# Designing a minibinder for a Natrialba output domain protein

The target is a halobacterial output domain-containing protein from Natrialba.

Target sequence: MDSELGQQKNARTASSTTVHREFELSRSASLAAIETVATAADCDPTELVPLYEVIDPDALDALFGSQSDLADPETRISFGYEGFSVIMARHGQKLTVKASQQAE

Starting binder: HIVRVRYDFGNNVFIEVEKDGDIYILRLRVRDISQEYKTKDIDSFEEVGRIFIELVSPKIKYINEEEFYKQLKLFIKIIKNN

Modelled complex:
Amino acid sequence: MDSELGQQKNARTASSTTVHREFELSRSASLAAIETVATAADCDPTELVPLYEVIDPDALDALFGSQSDLADPETRISFGYEGFSVIMARHGQKLTVKASQQAE
Amino acid sequence: HIVRVRYDFGNNVFIEVEKDGDIYILRLRVRDISQEYKTKDIDSFEEVGRIFIELVSPKIKYINEEEFYKQLKLFIKIIKNN
């Protein structure tokens, strides 16, 4: 096998990156998404495309921040951002954010 | 009994409302943005739909808002009455 397989270890790591984090509901959901993706991409959040280009961050914050007004709610949002599939869900009093690198 | 209704607008845009026992489920999609919302209070679906339209504002060109709300209200009625 050629010597570029030494870098195959790095390629495998990069191609399967998944980050899963929990946040208090008091945290801004939009910032939680940005922080999680920045961690998964191993970069500063300022290096990411602005979130508003793919999803409205104020609406995202409102959705997770206002759920106390909805009876017995369970919410799950999925969207693409910076080559990651981002899944956000409320579980009890915690916000979970999962960023999984897309195959493309 | 009607327990699930779905409307596909094309362009990977849909609304689906389902009843599963005492739980109502709203599924919304515009392109790569999707939401699944579960509640015992189906009347909350109109507000959730309104927030979802704000959520997908970067993709608004793929959606006819008037038709979206019309179909959502219709599906709430259909599922609520069954």

All structures here are computed, and every outcome is a prediction drawn from them rather than a measurement.

## Round 1: glutamate in place of Tyr37, leucine in place of Ile51

How does the binder respond to an acidic strand residue and a reshaped helix residue?

Result: Predicted binding is greatly reduced, and no reliable complex emerges. In the parent sequence, Tyr37 rests against target Leu70 and Pro73, and Ile51 against target Leu63. A charge probably suits this nonpolar patch poorly, though either substitution could be responsible.

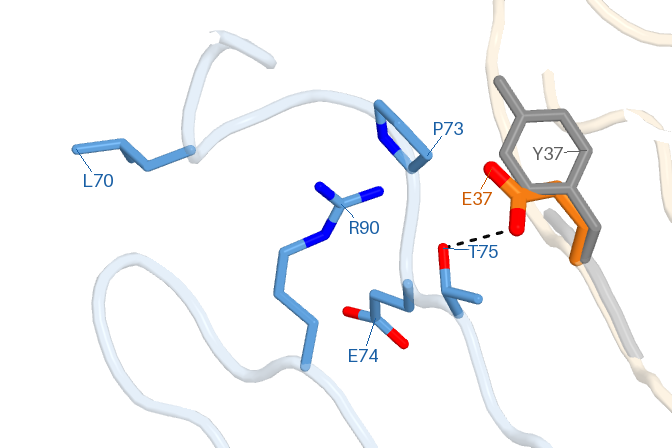
Glutamate in place of Tyr37 near target Leu70 and Pro73, with the old side chain gray, the new one orange and target residues blue. The close-ups each come from a single predicted structure, whose polar contacts are dashed; the text goes by what most predictions agree on, which may be fewer bonds.

## Round 2: glutamate in place of Asp32, arginine in place of Glu36

What follows from lengthening one binder acid and reversing another's charge?

Result: The predicted effect is negative. The hydrogen bond from loop residue Asp32 to the target's Gly80 backbone disappears. Arg36 keeps its backbone bond with target Arg76 but brings positive charges together, a likely penalty.

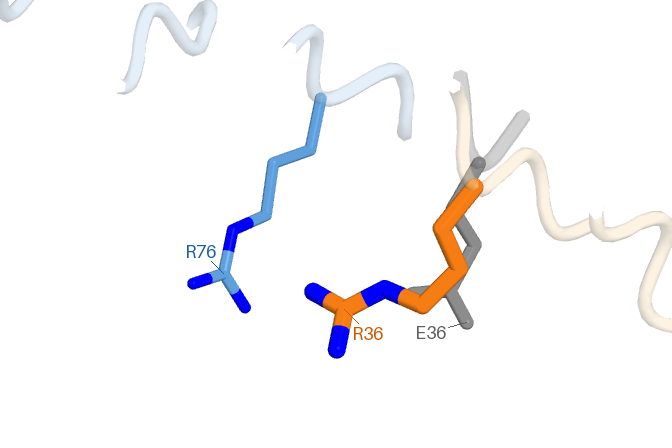
Arginine in place of Glu36, beside target Arg76.

## Round 3: asparagine in place of Lys38, isoleucine in place of Leu55

Do a neutral strand residue and a differently branched helix residue suit the binder?

Result: Predicted binding is reduced. Asn38 preserves the backbone bond with target Glu74. Binder Ile55 retains leucine's packing against target Ile55, Ala59, Leu60 and Ile77, and adds Leu63. These contacts leave the decline unexplained.

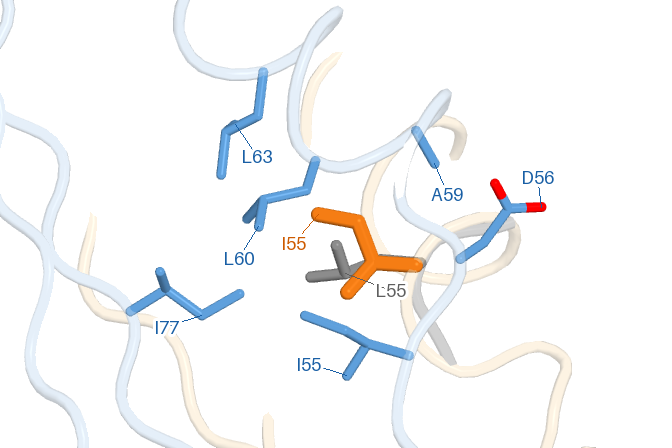
Isoleucine in place of Leu55, among target Ile55, Ala59, Leu60, Leu63 and Ile77.

## Round 4: valine in place of Lys40, glutamine in place of Leu55

What if a binder loop becomes less polar and its helix more so?

Result: The predicted effect is strongly negative, with no dependable pose. Lys40 only grazes target Asp72, whereas Leu55 sits among hydrophobic target residues. Burying a polar amide there is the likelier problem.

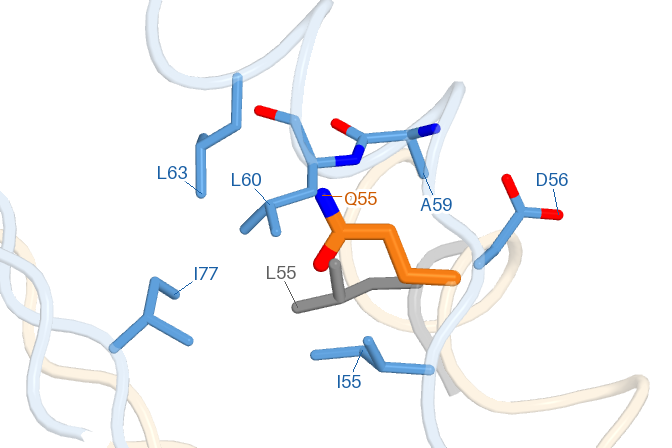
Glutamine in place of Leu55, overlaid on the parent pose near target Ile55, Ala59 and Leu60.

## Round 5: histidine in place of Asp32, glutamate in place of Ser34

What happens when a negative charge moves from the binder's loop to its strand?

Result: Predicted binding is sharply reduced, and the binder cannot be placed with confidence. In the parent, Asp32 bonds to target Gly80 and Ser34 pairs its backbone with target Ser78. Disturbing this end of the strand pairing may be costly.

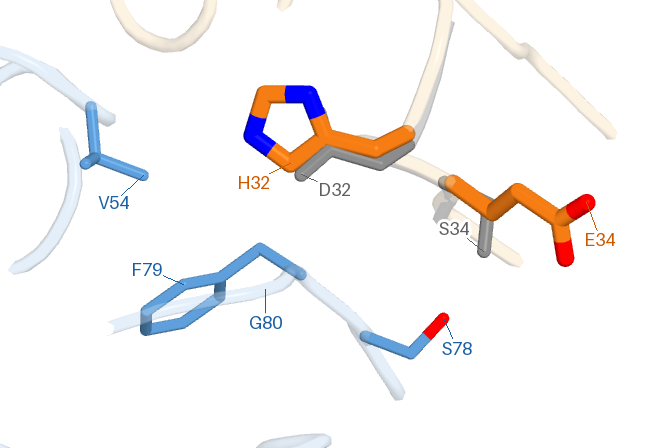
Histidine in place of Asp32 and glutamate in place of Ser34, near target Ser78, Phe79 and Gly80.

## Round 6: phenylalanine in place of Ser34, lysine in place of Glu54

How does the binder fare with an aromatic strand residue and a helix charge reversal?

Result: Predicted binding is greatly improved, and this becomes the parent sequence. Phe34 keeps the backbone bond with target Ser78. Where Glu54 only brushed the target, Lys54 forms a salt bridge with its Asp56 and packs against its Ala59. Binder Glu36 also gains a salt bridge to target Arg76, while binder Ile33 leaves target Phe79. Removing an acid near Asp56 plausibly helps, as may phenylalanine's preference for strands, but their shares cannot be separated.

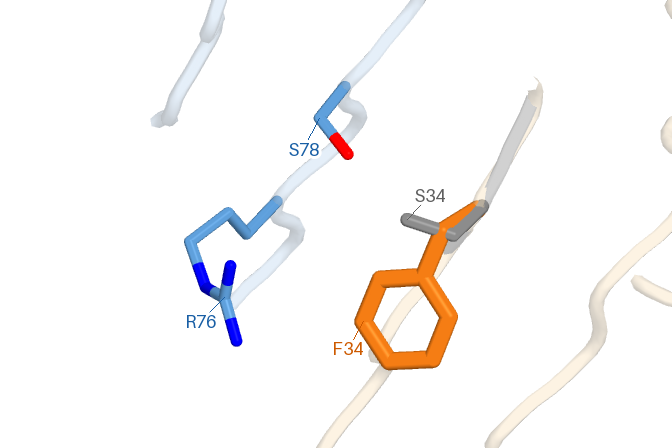
Phenylalanine in place of Ser34, near target Arg76 and Ser78.

## Round 7: alanine in place of Gln35, glutamate in place of Lys61

What comes of trimming a binder strand residue and reversing a loop charge?

Result: The predicted effect is positive, and both substitutions join the parent sequence. Gln35 packs against target Leu63 and Ile77, whereas Ala35 makes little contact. Binder Ile51 now reaches target Ala62, so the smaller residue may let the helix settle. Position 61 has no lasting target contact either way.

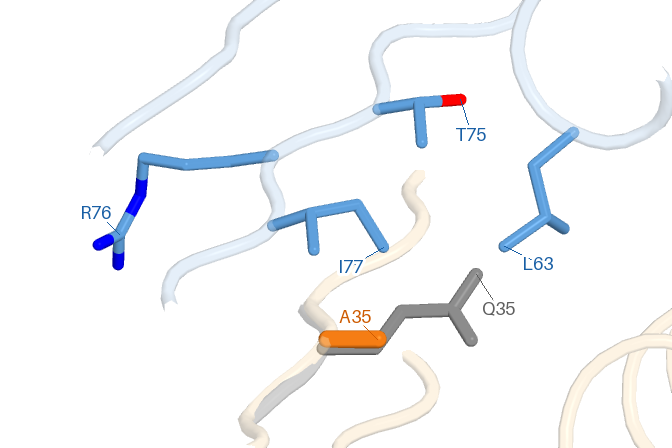
Alanine in place of Gln35, near target Leu63 and Ile77.

## Round 8: asparagine in place of Glu36, glutamine in place of Leu55

How do amides serve at these binder strand and helix positions?

Result: Predicted binding is heavily reduced, leaving no trustworthy pose. Asparagine cannot reproduce Glu36's salt bridge with target Arg76, and glutamine again replaces a hydrophobic anchor. The echo of round 4 casts suspicion on position 55.

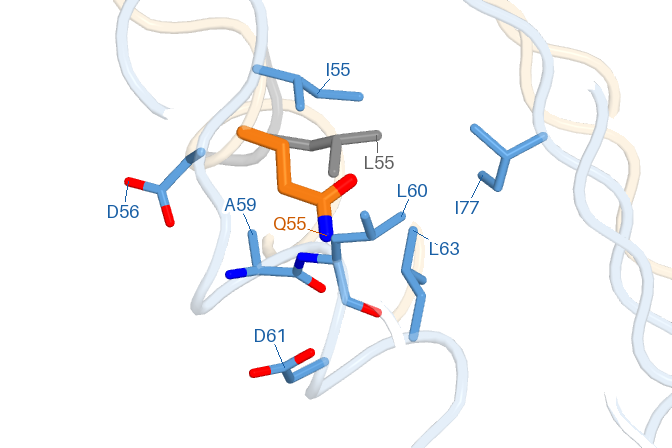
Glutamine in place of Leu55, overlaid on the parent pose near target Ala59, Leu60 and Leu63.

## Round 9: aspartate in place of Glu47, threonine in place of Val48

What do a shorter acid and a new hydroxyl do in the binder's helix?

Result: Predicted binding is essentially unchanged, so the parent stays. Asp47 avoids Glu47's close approach to the like-charged target Asp69, and position 48 remains peripheral. Binder Tyr37 loses its packing on target Leu70 and Pro73, perhaps offset by binder Phe52 meeting target Leu63.

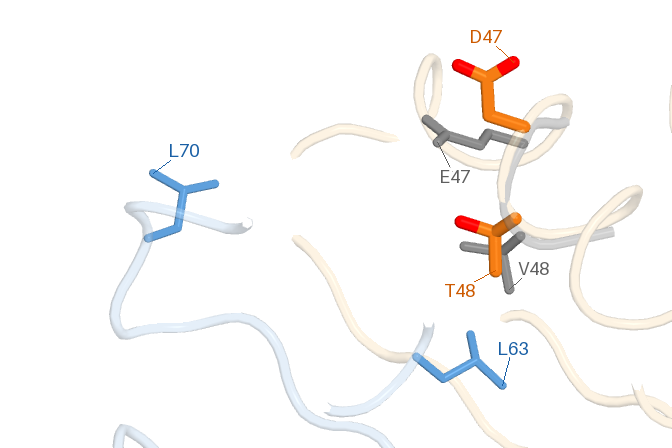
Aspartate in place of Glu47 and threonine in place of Val48, with target Leu63 and Leu70.

## Round 10: tyrosine in place of Thr39, valine in place of Lys59

What does added hydrophobic surface do in the binder's strand and loop?

Result: The predicted effect is large and negative. Both positions previously have little or no contact. Now Tyr39 reaches target Ala71 and Pro73, and Val59 meets target Leu63, but the binder shifts. It loses Asp32's bond to target Gly80 and Glu36's salt bridge, suggesting that the new contacts come at the expense of a better alignment.

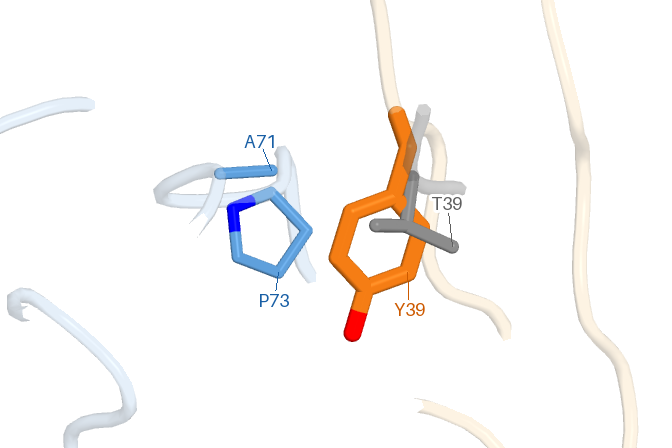
Tyrosine in place of Thr39, near target Ala71 and Pro73.

## Round 11: leucine in place of Phe34, leucine in place of Lys54

How do leucines compare with the binder's ring and positive charge?

Result: Predicted binding holds about level, and the parent is kept. Leu34 maintains the backbone bond with target Ser78. The salt bridges to target Asp56 and Arg76 vanish, while binder Phe52 and Leu55 gain packing. Apparently neither the ring nor the charge is essential.

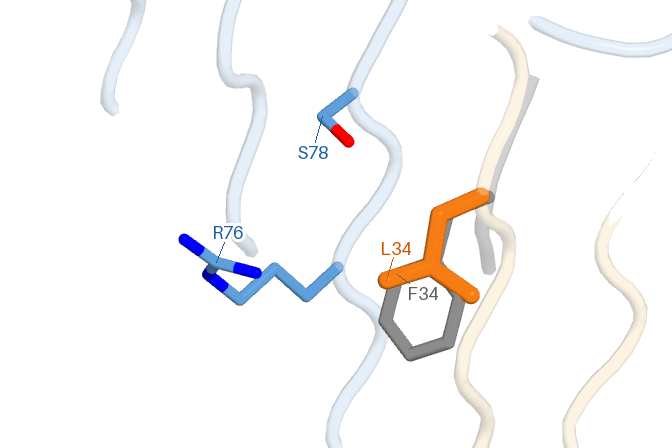
Leucine in place of Phe34, near target Arg76 and Ser78.

## Round 12: asparagine in place of Tyr37, arginine in place of Leu55

What happens with a small amide in the binder's strand and a long base in its helix?

Result: Predicted binding is much reduced, with no credible complex. The parent's Tyr37 packs against target Leu70 and Pro73 and bonds to the Leu70 backbone. Asparagine probably cannot cover that patch, and arginine puts a charge into Leu55's nonpolar site.

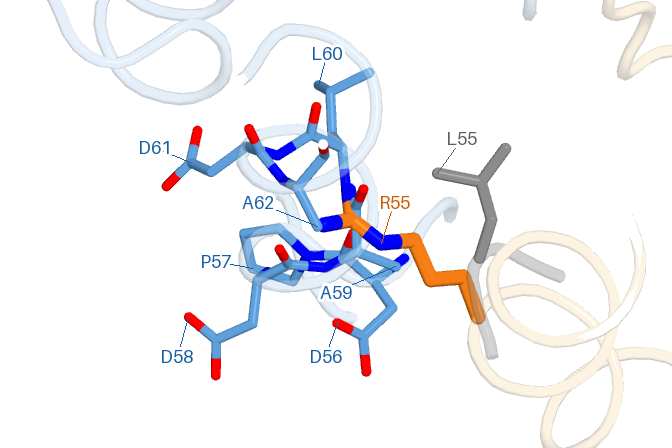
Arginine in place of Leu55, overlaid on the parent pose near target Asp56, Ala59 and Leu60.

## Round 13: phenylalanine in place of Val48, leucine in place of Pro58

Does extra bulk in the binder's helix and the following loop matter?

Result: The predicted effect is neutral, and neither substitution is kept. Phe48 packs against target Leu63 and Thr75, more contact than valine makes. Leu58 retains proline's contacts with target Glu53 and Val54 but misses target Ile55. Gains and losses may cancel.

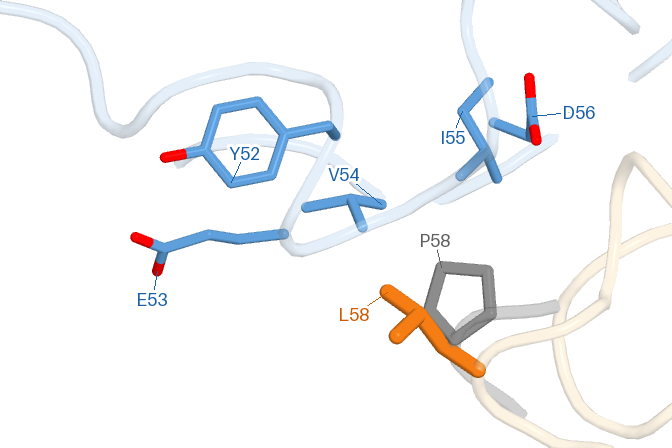
Leucine in place of Pro58, near target Glu53, Val54 and Ile55.

## Round 14: arginine in place of Lys38, threonine in place of Pro58

How does the binder handle a different base and a polar loop residue?

Result: Predicted binding is about the same, and the parent stands. Arg38 adds a salt bridge with target Glu74, and Thr58 trades packing on target Ile55 for a bond to the target's Val54 backbone. Losing the bridge to target Arg76 and packing on target Leu70 may offset these additions.

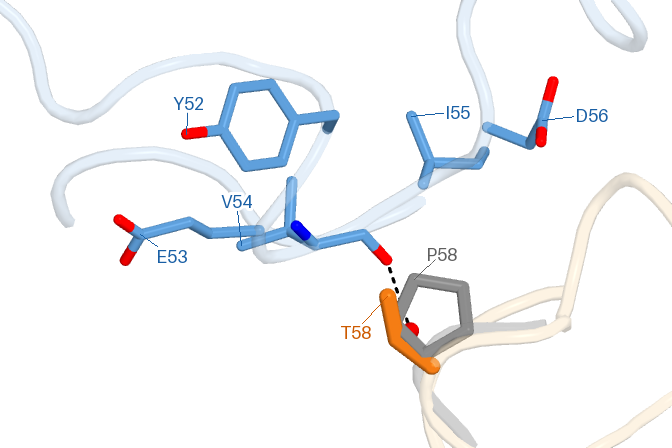
Threonine in place of Pro58, near target Glu53, Val54 and Ile55.

## Round 15: tyrosine in place of Phe34, phenylalanine in place of Tyr37

What if a hydroxyl moves between the binder's strand rings?

Result: With predicted binding effectively unchanged, the parent remains. Tyr34 still pairs with target Ser78. Phe37 gives up the hydrogen bond and packing at target Leu70 and Pro73, lying instead against target Leu63 and Thr75. The ring seems to matter more than its hydroxyl.

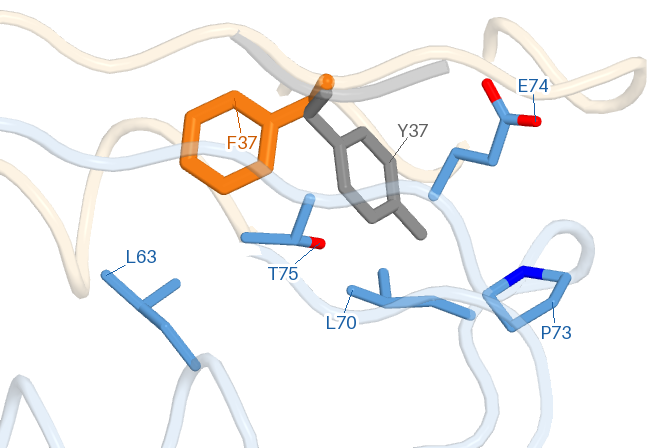
Phenylalanine in place of Tyr37, among target Leu63, Leu70, Pro73 and Thr75.

## Round 16: glutamine in place of Glu47, glutamine in place of Lys54

What follows from neutralizing two charges on the binder's helix?

Result: The predicted effect is negligible, and the parent is retained. Gln47 removes the like-charge pairing with target Asp69. Gln54 packs against target Asp56 and Ala59 without a salt bridge. Together with round 11, this suggests that avoiding an acid at 54 matters more than supplying a base.

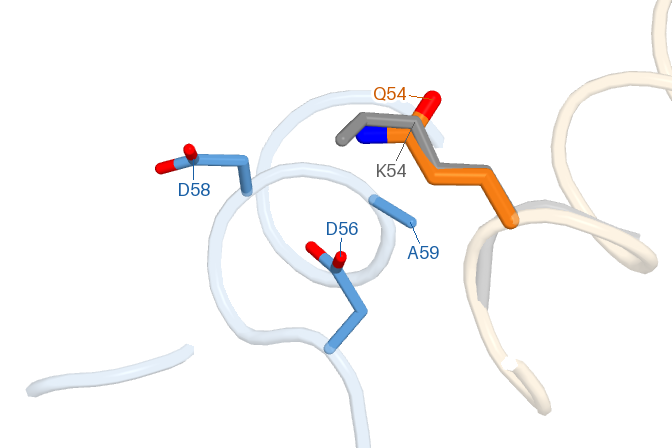
Glutamine in place of Lys54, near target Asp56 and Ala59.

## The final design

The best design comes from round 7. It carries Phe34, Ala35, Lys54 and Glu61, with a confidently modelled interface and greatly improved predicted binding over the start.

Final binder: HIVRVRYDFGNNVFIEVEKDGDIYILRLRVRDIFAEYKTKDIDSFEEVGRIFIKLVSPKIEYINEEEFYKQLKLFIKIIKNN

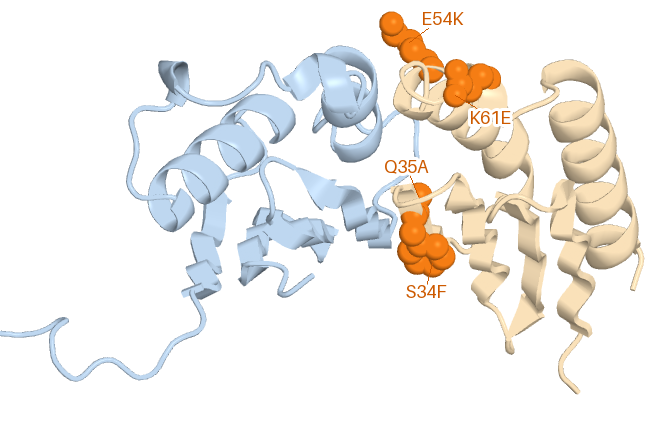
The final complex, with the target pale blue, the binder pale orange and side chains that differ from the start as orange spheres.

## What this target wants

Since substitutions come in pairs, preferences at single positions are inferences. The predictions favor a binder strand whose positions 34, 36 and 38 pair through the backbone with target Ser78, Arg76 and Glu74. Along it, they favor aspartate at 32 to bond with target Gly80, a large hydrophobic or aromatic residue at 34, small alanine at 35, glutamate at 36 and an aromatic ring at 37.

On the binder's helix, they favor Ile51 and especially Leu55 against the target patch around Ala59, Leu60 and Leu63. Lysine, leucine and glutamine all serve at 54, and positions 47, 48 and 58 tolerate some variety.

The predictions argue against polar or charged residues at 55, non-aromatic polar residues at 37, an acid at 54, a base facing target Arg76, and added packing that pulls the binder out of alignment.